# Designing a minibinder for cystatin-F

Cystatin-F is a cysteine protease inhibitor made mainly by immune cells.

Target sequence: MRAAGTLLAFCCLVLSTTGGPSPDTCSQDLNSRVKPGFPKTIKTNDPGVLQAARYSVEKFNNCTNDMFLFKESRITRALVQIVKGLKYMLEVEIGRTTCKKNQHLRLDDCDFQTNHTLKQTLSCYSEVWVVPWLQHFEVPVLRCH

Its site combines a loop bearing P36, G37, F38 and K40, a strand and loop segment from I82 to L86, and a loop bearing P132, W133 and L134.

Starting binder, 63 residues: NKEEQLEQMLKILELMLKEYFDYKKNNPDKIKSDPEYRERLLEMKEDYLDFLKEFIEFAKENQ

In silico complex, binder last:
């Protein structure tokens, strides 16, 4: 029970970053299968853009081991591209919330951290492919700093 | 809801077709001089027709 705690933290990091033996959503790439149209600017308050930003932060939460959930706070730029579906290319800021991970909390109900030692904002670029008639989406690209 | 799904596919088809015609209209000099442009136009037309076929097949499954 004692020494296992340190090794478990190391093993969890390896499992979450290397993909392990099971399939994970953190390494999928399906955008190469479709021939894209031409990207065009779209309003950052467009409902599809808002949903794509939510998908992006959900992937961030699923692919990282922070104690708290992150939530989209500001979309600074959005492009949309017609493929078989819609491909969104987003510049989005995400911030740590007060909601603890793994408590099945809805992000809509989560407030951003106000404690300056816990507060964190990341700038992200994401690509989100949405196929509305199949109720399917993927986040093939997510890069946050 | 299948009816909503069909509407979403139709909106994508409309956007694909608009993109094709805009690409033709905005590049009138390239049809004669740029083989990659011509190939891109054909690919856009084929993608539209392929997706239209998918739409029709999906619509038939709702009966």
């Amino acid at each position: 029970m004692r020494a296992a705690g340190t090794l478990l933290a190391f093993c969890c990091l390896v499992l979450s970053t290397t993909g392990g033996p099971s399939p994970d959503t953190c390494s999928q790439d399906l955008n190469s299968r479709v021939k894209p149209g031409f990207p065009k600017t779209i309003k950052t308050n467009d409902p599809g853009v808002l949903q794509a930003a939510r998908y992006s932060v959900e992937k961030f939460n699923n692919c990282t081991n922070d104690m708290f959930l992150f939530k989209e706070s500001r979309i600074t730029r959005a492009l949309v591209q017609i493929v078989k579906g819609l491909k969104y290319m987003l510049e989005v800021e995400i911030g740590r919330t007060t909601c603890k991970k793994n408590q099945h909390l809805r992000l809509d109900d989560c407030d951003f951290q106000t404690n300056h030692t816990l507060k964190q904002t990341l700038s992200c670029y994401s690509e989100v492919w949405v196929v509305p008639w199949l109720q399917h989406f993927e986040v093939p690209v997510l890069r946050c700093h | 809801n299948k009816e909503e799904q069909l509407e979403q596919m139709l909106k994508i088809l409309e956007l694909m077709l608009k993109e094709y015609f805009d690409y033709k209209k905005n590049n009138p000099d390239k049809i004669k001089s740029d083989p990659e442009y011509r190939e891109r136009l054909l690919e856009m037309k084929e993608d539209y027709l392929d997706f239209l076929k998918e739409f029709i097949e999906f619509a038939k499954e709702n009966q």

The binder meets this surface with helix 1, which includes positions 5 to 23, and helix 3, which includes positions 37 to 54. All structures and binding effects described here are computed, and none has been measured. Every substitution is in the binder, and each variant is built on and compared with the current lead, the best design so far.

## Helix 1 and its neighbors

Is Q8W/Y23T predicted to gain affinity? In helix 1 of the starting design, Q8 rests against the target's P132, and Y23 against its F38.

Yes, predicted affinity improves, and this variant becomes the current lead. W8 still meets P132, while the smaller T23 only grazes F38. In helix 3, Y37 now reaches F38, and M44 adds the target's P36 and G37. Trimming position 23 may let that helix settle closer, though neither substitution is tested alone.

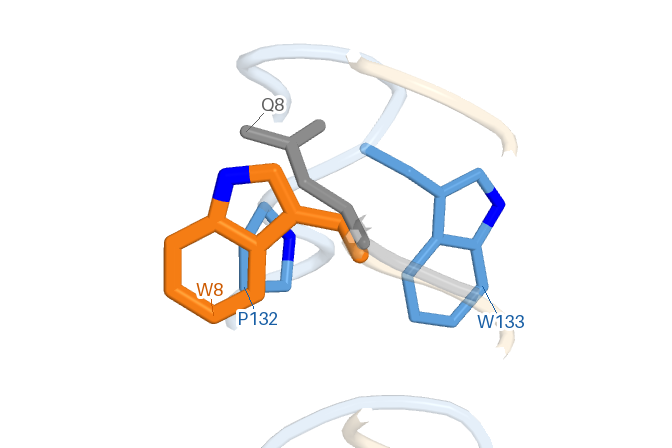
Q8W near the target's P132 and W133, with the old binder overlaid on the new pose, the old side chain gray, the new one orange and target residues blue. Dashes in these pictures mark polar contacts in a single prediction; the description keeps to bonds found in a majority of the models.

Would W8L/I12H impair modelled recognition? In the current lead, W8 touches the target's P132, and I12 lies against its G85 and W133.

No, predicted recognition improves greatly, and both substitutions are kept. L8 meets W133. H12 retains the isoleucine's contacts, adds the target's L86 and hydrogen-bonds to the backbone of its V83 and G85. The binder's E19 also trades a backbone hydrogen bond with the target's F38 for a salt bridge with its K40. Histidine plausibly suits this loop because its ring can both pack and satisfy exposed backbone groups, although L8 may share the credit.

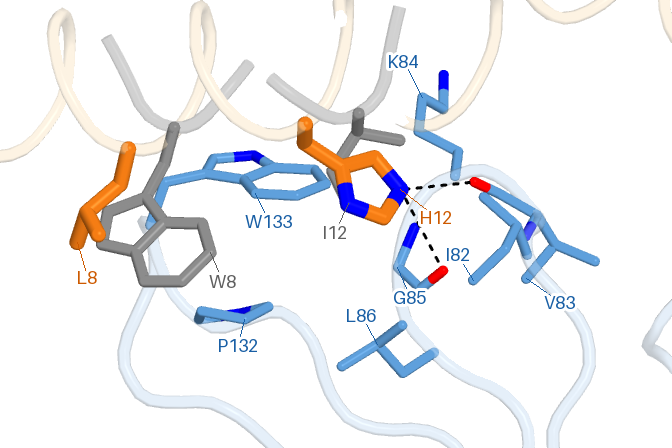
I12H and W8L beside the target's I82 to L86, P132 and W133.

I need a binder predicted to be at least as good as the current lead. Does H12T/E19D clear that bar? H12 bonds to the target's V83 and G85, while E19 pairs with its K40 and touches its I82.

No, predicted binding falls short. T12 keeps only the contact with the target's W133. D19 preserves the salt bridge, but both it and the binder's L15 lose I82. The shorter side chains probably cannot reach all their former partners.

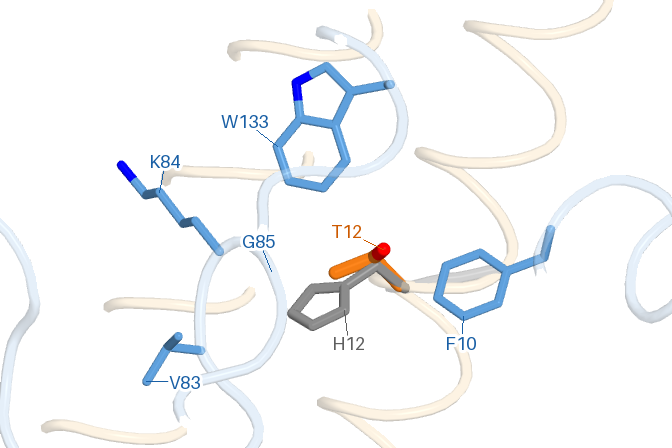
H12T near the target's V83, K84, G85 and W133, with the old binder overlaid on the new pose.

Does L15M/L41Y make the binder less effective in the model? L15 contacts the target's I82, while L41, in helix 3, just brushes its F38.

No, it is predicted to be about equally effective, and the current lead stays. M15 touches both I82 and the target's L86, while Y41 finds no lasting partner. The binder's M16 loses I82 and its E19 loses the salt bridge, so gains and losses may cancel.

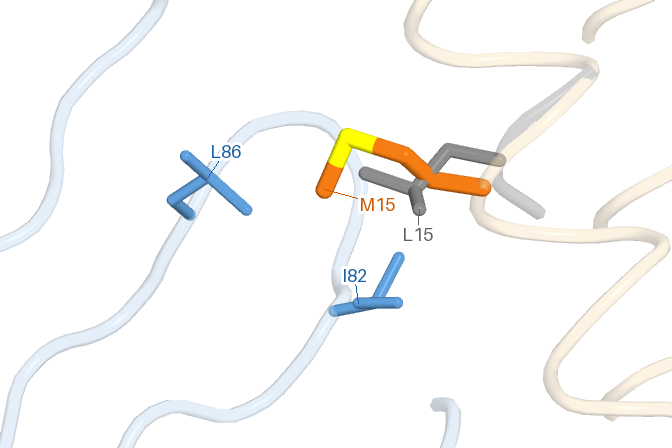
L15M beside the target's I82 and L86.

## The two helices around the target's F38 and W133

Does Q5M/R40P bring a gain in computed affinity? Q5, early in helix 1, hydrogen-bonds to the backbone of the target's W133, and R40 in helix 3 leans on its F38.

No, it reduces predicted affinity. M5 only skims the target's W133 and L134, while P40 still contacts F38. Position 5 gives up a hydrogen bond with little packing in return, and proline may strain helix 3. Either could account for the decline.

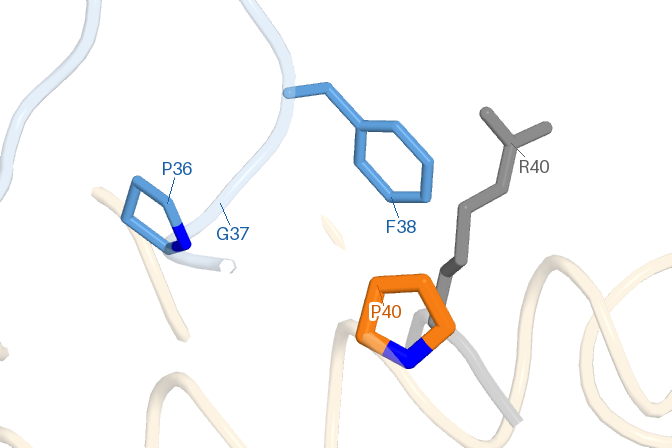
R40P near the target's P36, G37 and F38.

Consider the claim that Y37F/F51I impairs modelled recognition. In helix 3, Y37 touches the target's F38, and F51 its K84 and W133. Is the claim true?

Yes, predicted recognition is impaired. Both new residues keep those partners, but the binder's E54 loses its salt bridge to K84 and its M16 leaves the target's I82, even as D47 and D50 in helix 3 reach K84. Replacing a flat ring with a branched side chain may rearrange the packing around that lysine.

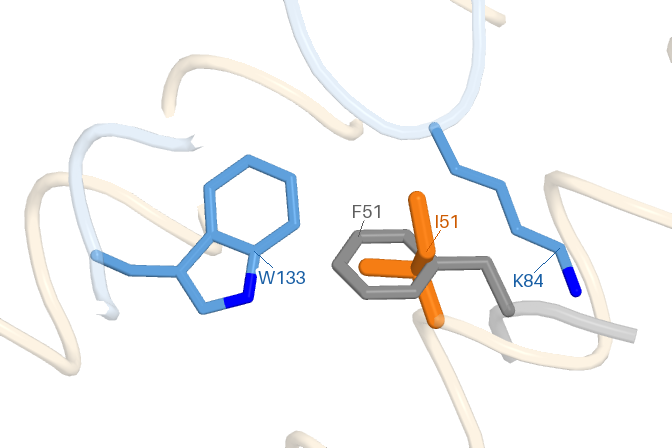
F51I beside the target's K84 and W133.

Can M9G/L15A be expected at least to match the current lead? In helix 1, M9 sits against the target's W133 and L15 against its I82.

No, it falls far short in predicted binding. G9 and A15 hardly reach those residues, and a new contact between the binder's L8 and the target's P132 does not compensate. Lost hydrophobic packing is the likely cause, and glycine may also loosen the helix.

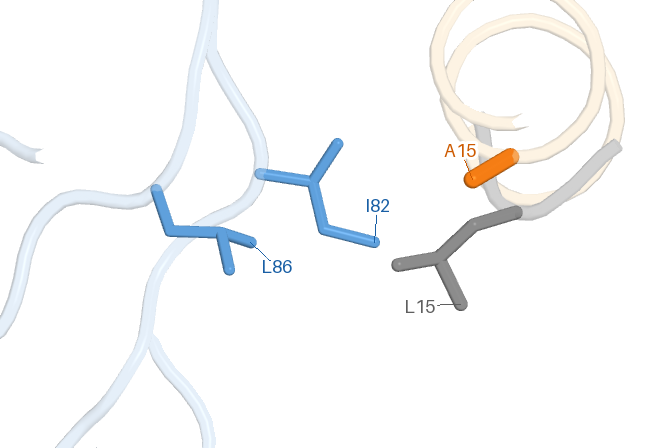
L15A beside the target's I82 and L86.

Is the binder expected to be less effective with Q5Y/T23Y? Toward opposite ends of helix 1, Q5 bonds to the backbone of the target's W133 and T23 touches its F38.

Yes, it is predicted to be far less effective. The binder cannot be placed reliably on the target, so contacts offer no explanation. The starting design accommodates Y23, which casts some suspicion on Y5 or on the combination.

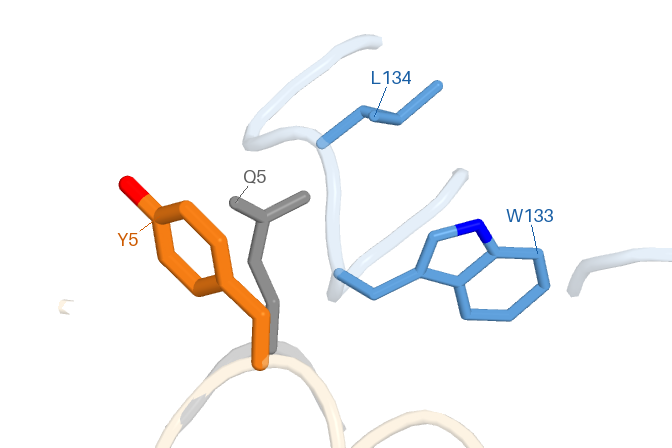
Q5Y near the target's W133 and L134, with the variant overlaid on the earlier design's pose.

## Around the target's K84 loop and K40

Is H12V/F51M a route to higher predicted affinity? H12 bonds to the backbone on either side of the target's K84, and F51 lies against K84 itself and the target's W133.

No, predicted affinity drops sharply. M51 keeps both partners, but V12 touches only W133, and the binder's E19 loses its salt bridge. Valine's side chain cannot form hydrogen bonds, so this result, like the threonine variant, suggests that histidine's bonds to the loop matter.

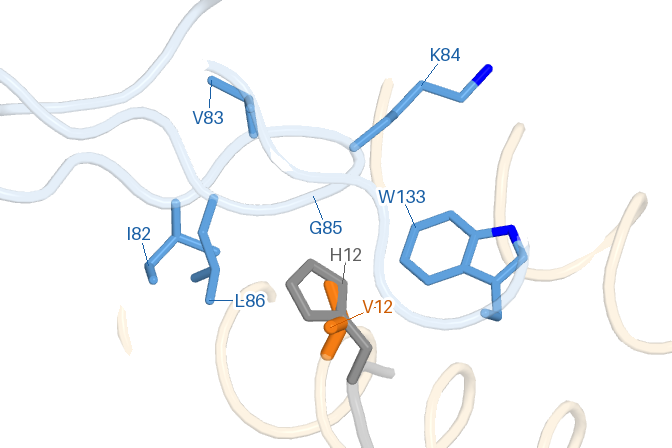
H12V beside the target's I82 to L86 and W133.

Is it true that E19Y/F51D would impair recognition in the model? E19 pairs with the target's K40 and touches its I82, while F51 contacts its K84 and W133.

It is true, and the predicted loss is large. Y19 touches K40 and I82 but offers no countercharge. D51 leaves W133 and scarcely meets the target's V83 and K84, and the binder's H12 loses the target's L86. Despite the nearby lysine, position 51 appears to need hydrophobic bulk more than negative charge.

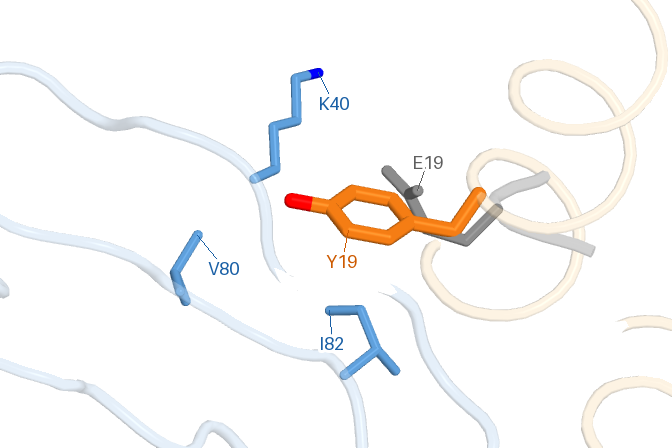
E19Y near the target's K40, V80 and I82.

If I want predicted binding no weaker than the current lead's, will E19K/L41F do? E19 forms the salt bridge to the target's K40, and L41 lies at the fringe of its F38.

No, predicted binding misses that mark. K19 loses the salt bridge, though it hydrogen-bonds to the backbone of F38 and touches both F38 and the target's I82. F41 remains peripheral. Placing a positive charge near K40 is a plausible cost.

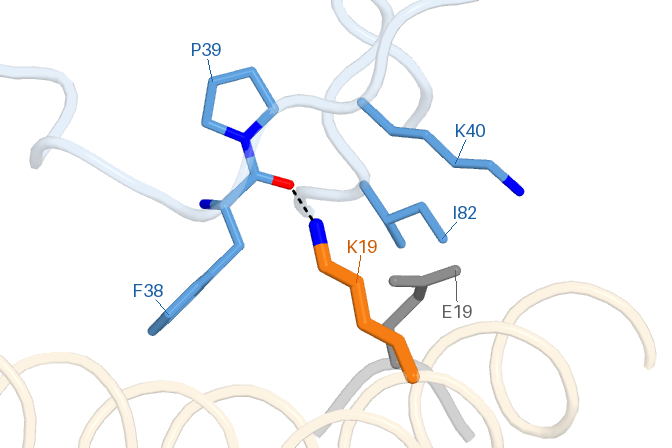
E19K near the target's F38, P39, K40 and I82.

## Along the face of helix 3

Does M44G/E54G leave the binder less effective in the model? M44 rests on the target's F38, and E54 forms a salt bridge with its K84.

Yes, predicted binding is much poorer, and no trustworthy bound arrangement emerges. Glycine removes both interacting side chains and tends to destabilize helices, so the damage could involve the fold as well as the interface.

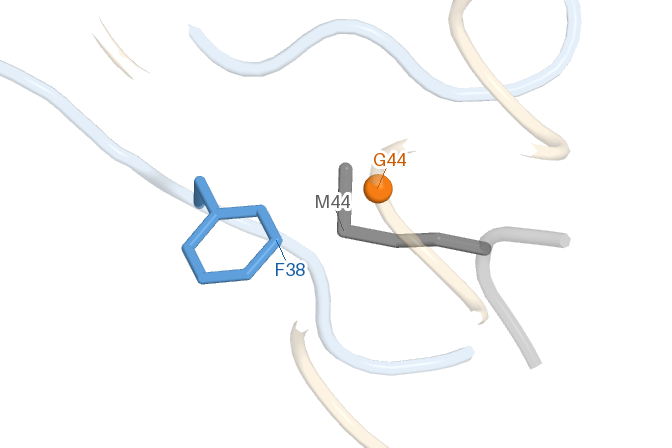
M44G beside the target's F38.

Does Y37V/F51W raise computed affinity? Y37 meets the target's F38, and F51 fits against its K84 and W133.

No, it greatly reduces predicted affinity, and the binder's placement becomes too uncertain to read contacts from. Valine may be too short to reach F38, or tryptophan too bulky for the space that phenylalanine occupies.

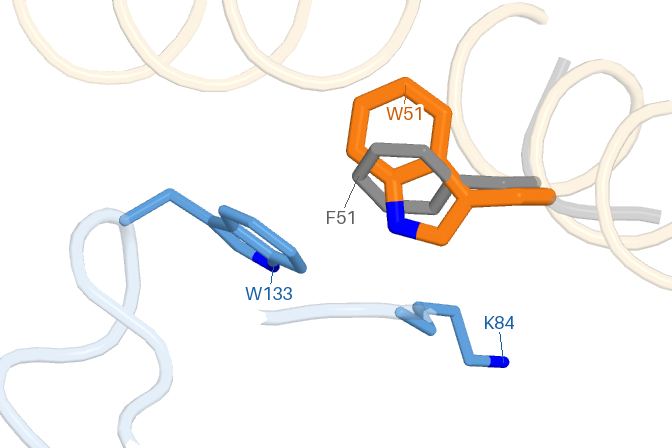
F51W near the target's K84 and W133, with the variant overlaid on the earlier design's pose.

Suppose L41I/E54M is said to impair modelled recognition. L41 makes only glancing contact with the target's F38, whereas E54 pairs with its K84. Does the statement hold?

Yes, predicted recognition suffers badly. Neither new residue holds a contact with the target. The binder's F51 also loses K84, its M16 loses the target's I82, and its E19 loses the salt bridge. Since an earlier variant tolerates tyrosine at position 41, the missing charge at 54 is the likelier cause.

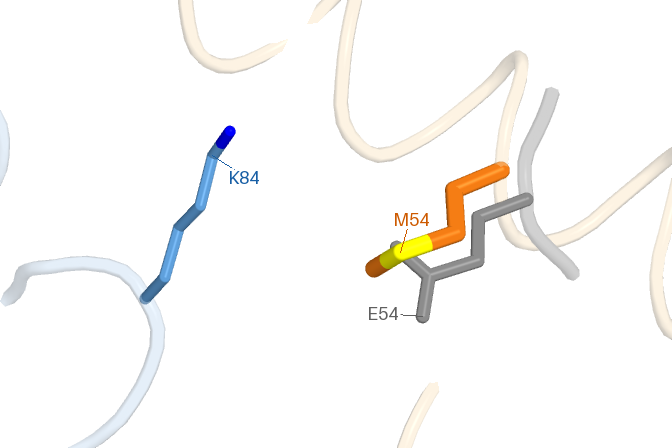
E54M beside the target's K84.

## Helix 1 and the target's W133 loop

Does H12W/M16L meet the standard of predicted binding set by the current lead? H12 bonds to the target's V83 and G85, and M16, one helical turn along, touches its I82.

No, it is predicted to fall far below, with no dependable model of the complex. Tryptophan may be too large to nestle against the loop as histidine does, although a cost from L16 cannot be excluded.

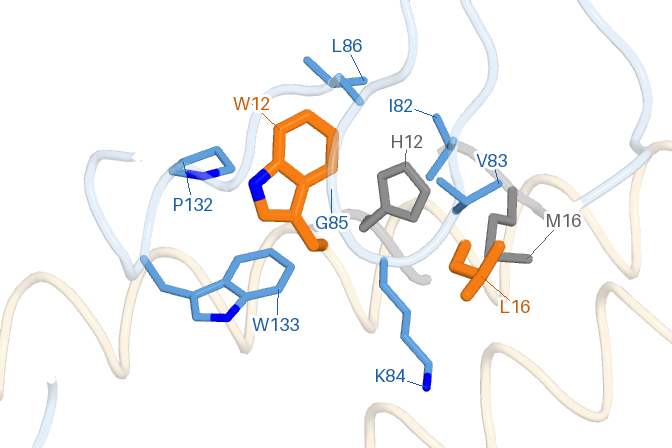
H12W and M16L near the target's I82 to L86, P132 and W133.

Does Q5R/Y37F render the modelled binder less effective? Q5 hydrogen-bonds to the backbone of the target's W133, and Y37 contacts its F38.

No, it is predicted to be more effective, and both substitutions are kept. R5 gives up the hydrogen bond but lies along the target's W133 and L134, while F37 retains F38. Arginine's long chain and flat, charged tip may suit this hydrophobic, aromatic surface, though its effect is not isolated. The presence of F37 here also points to F51I as the likelier liability in Y37F/F51I.

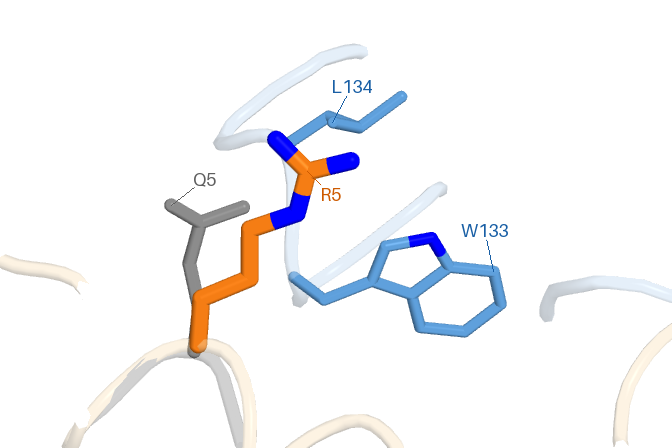
Q5R beside the target's W133 and L134.

## What the cystatin-F site asks of a binder

The best design overall carries Q5R/Q8L/I12H/Y23T/Y37F relative to the start. It is predicted to bind far better, and its interface is modelled with confidence.

Final sequence: NKEERLELMLKHLELMLKEYFDTKKNNPDKIKSDPEFRERLLEMKEDYLDFLKEFIEFAKENQ

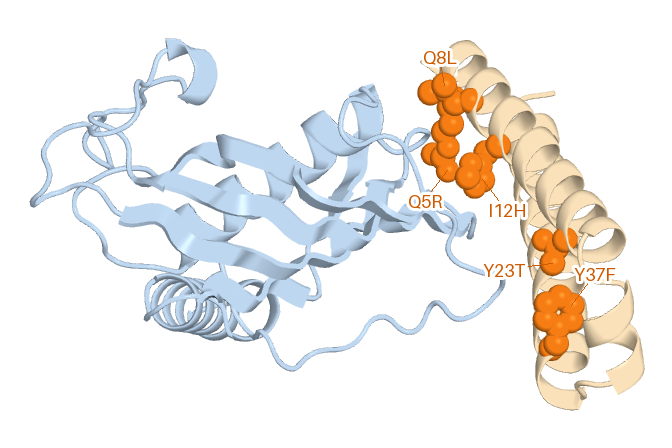
The whole final complex, with the target pale blue, the binder pale orange and side chains that differ from the start as orange spheres.

Because substitutions come in pairs, preferences at single positions are inferences. On helix 1, the predictions favor histidine at 12 to bond with the backbone of the target's V83 and G85. They favor R5, L8 and M9 around the target's W133, a sizable hydrophobic residue at 15 against its I82, and glutamate at 19 to reach both its K40 and I82.

On helix 3, they favor phenylalanine at 51 against the target's K84 and W133, and an acidic residue at 54 to pair with K84, supported by the binder's D47 and D50. The target's F38 is best covered by an aromatic ring at 37, together with R40, M44 and the small T23 from helix 1.

The predictions disfavor glycine or proline at these helical contacts, shrinking the hydrophobic residues at 9, 15 and 44, replacing H12 or F51, and removing the negative charges that face the target's two lysines.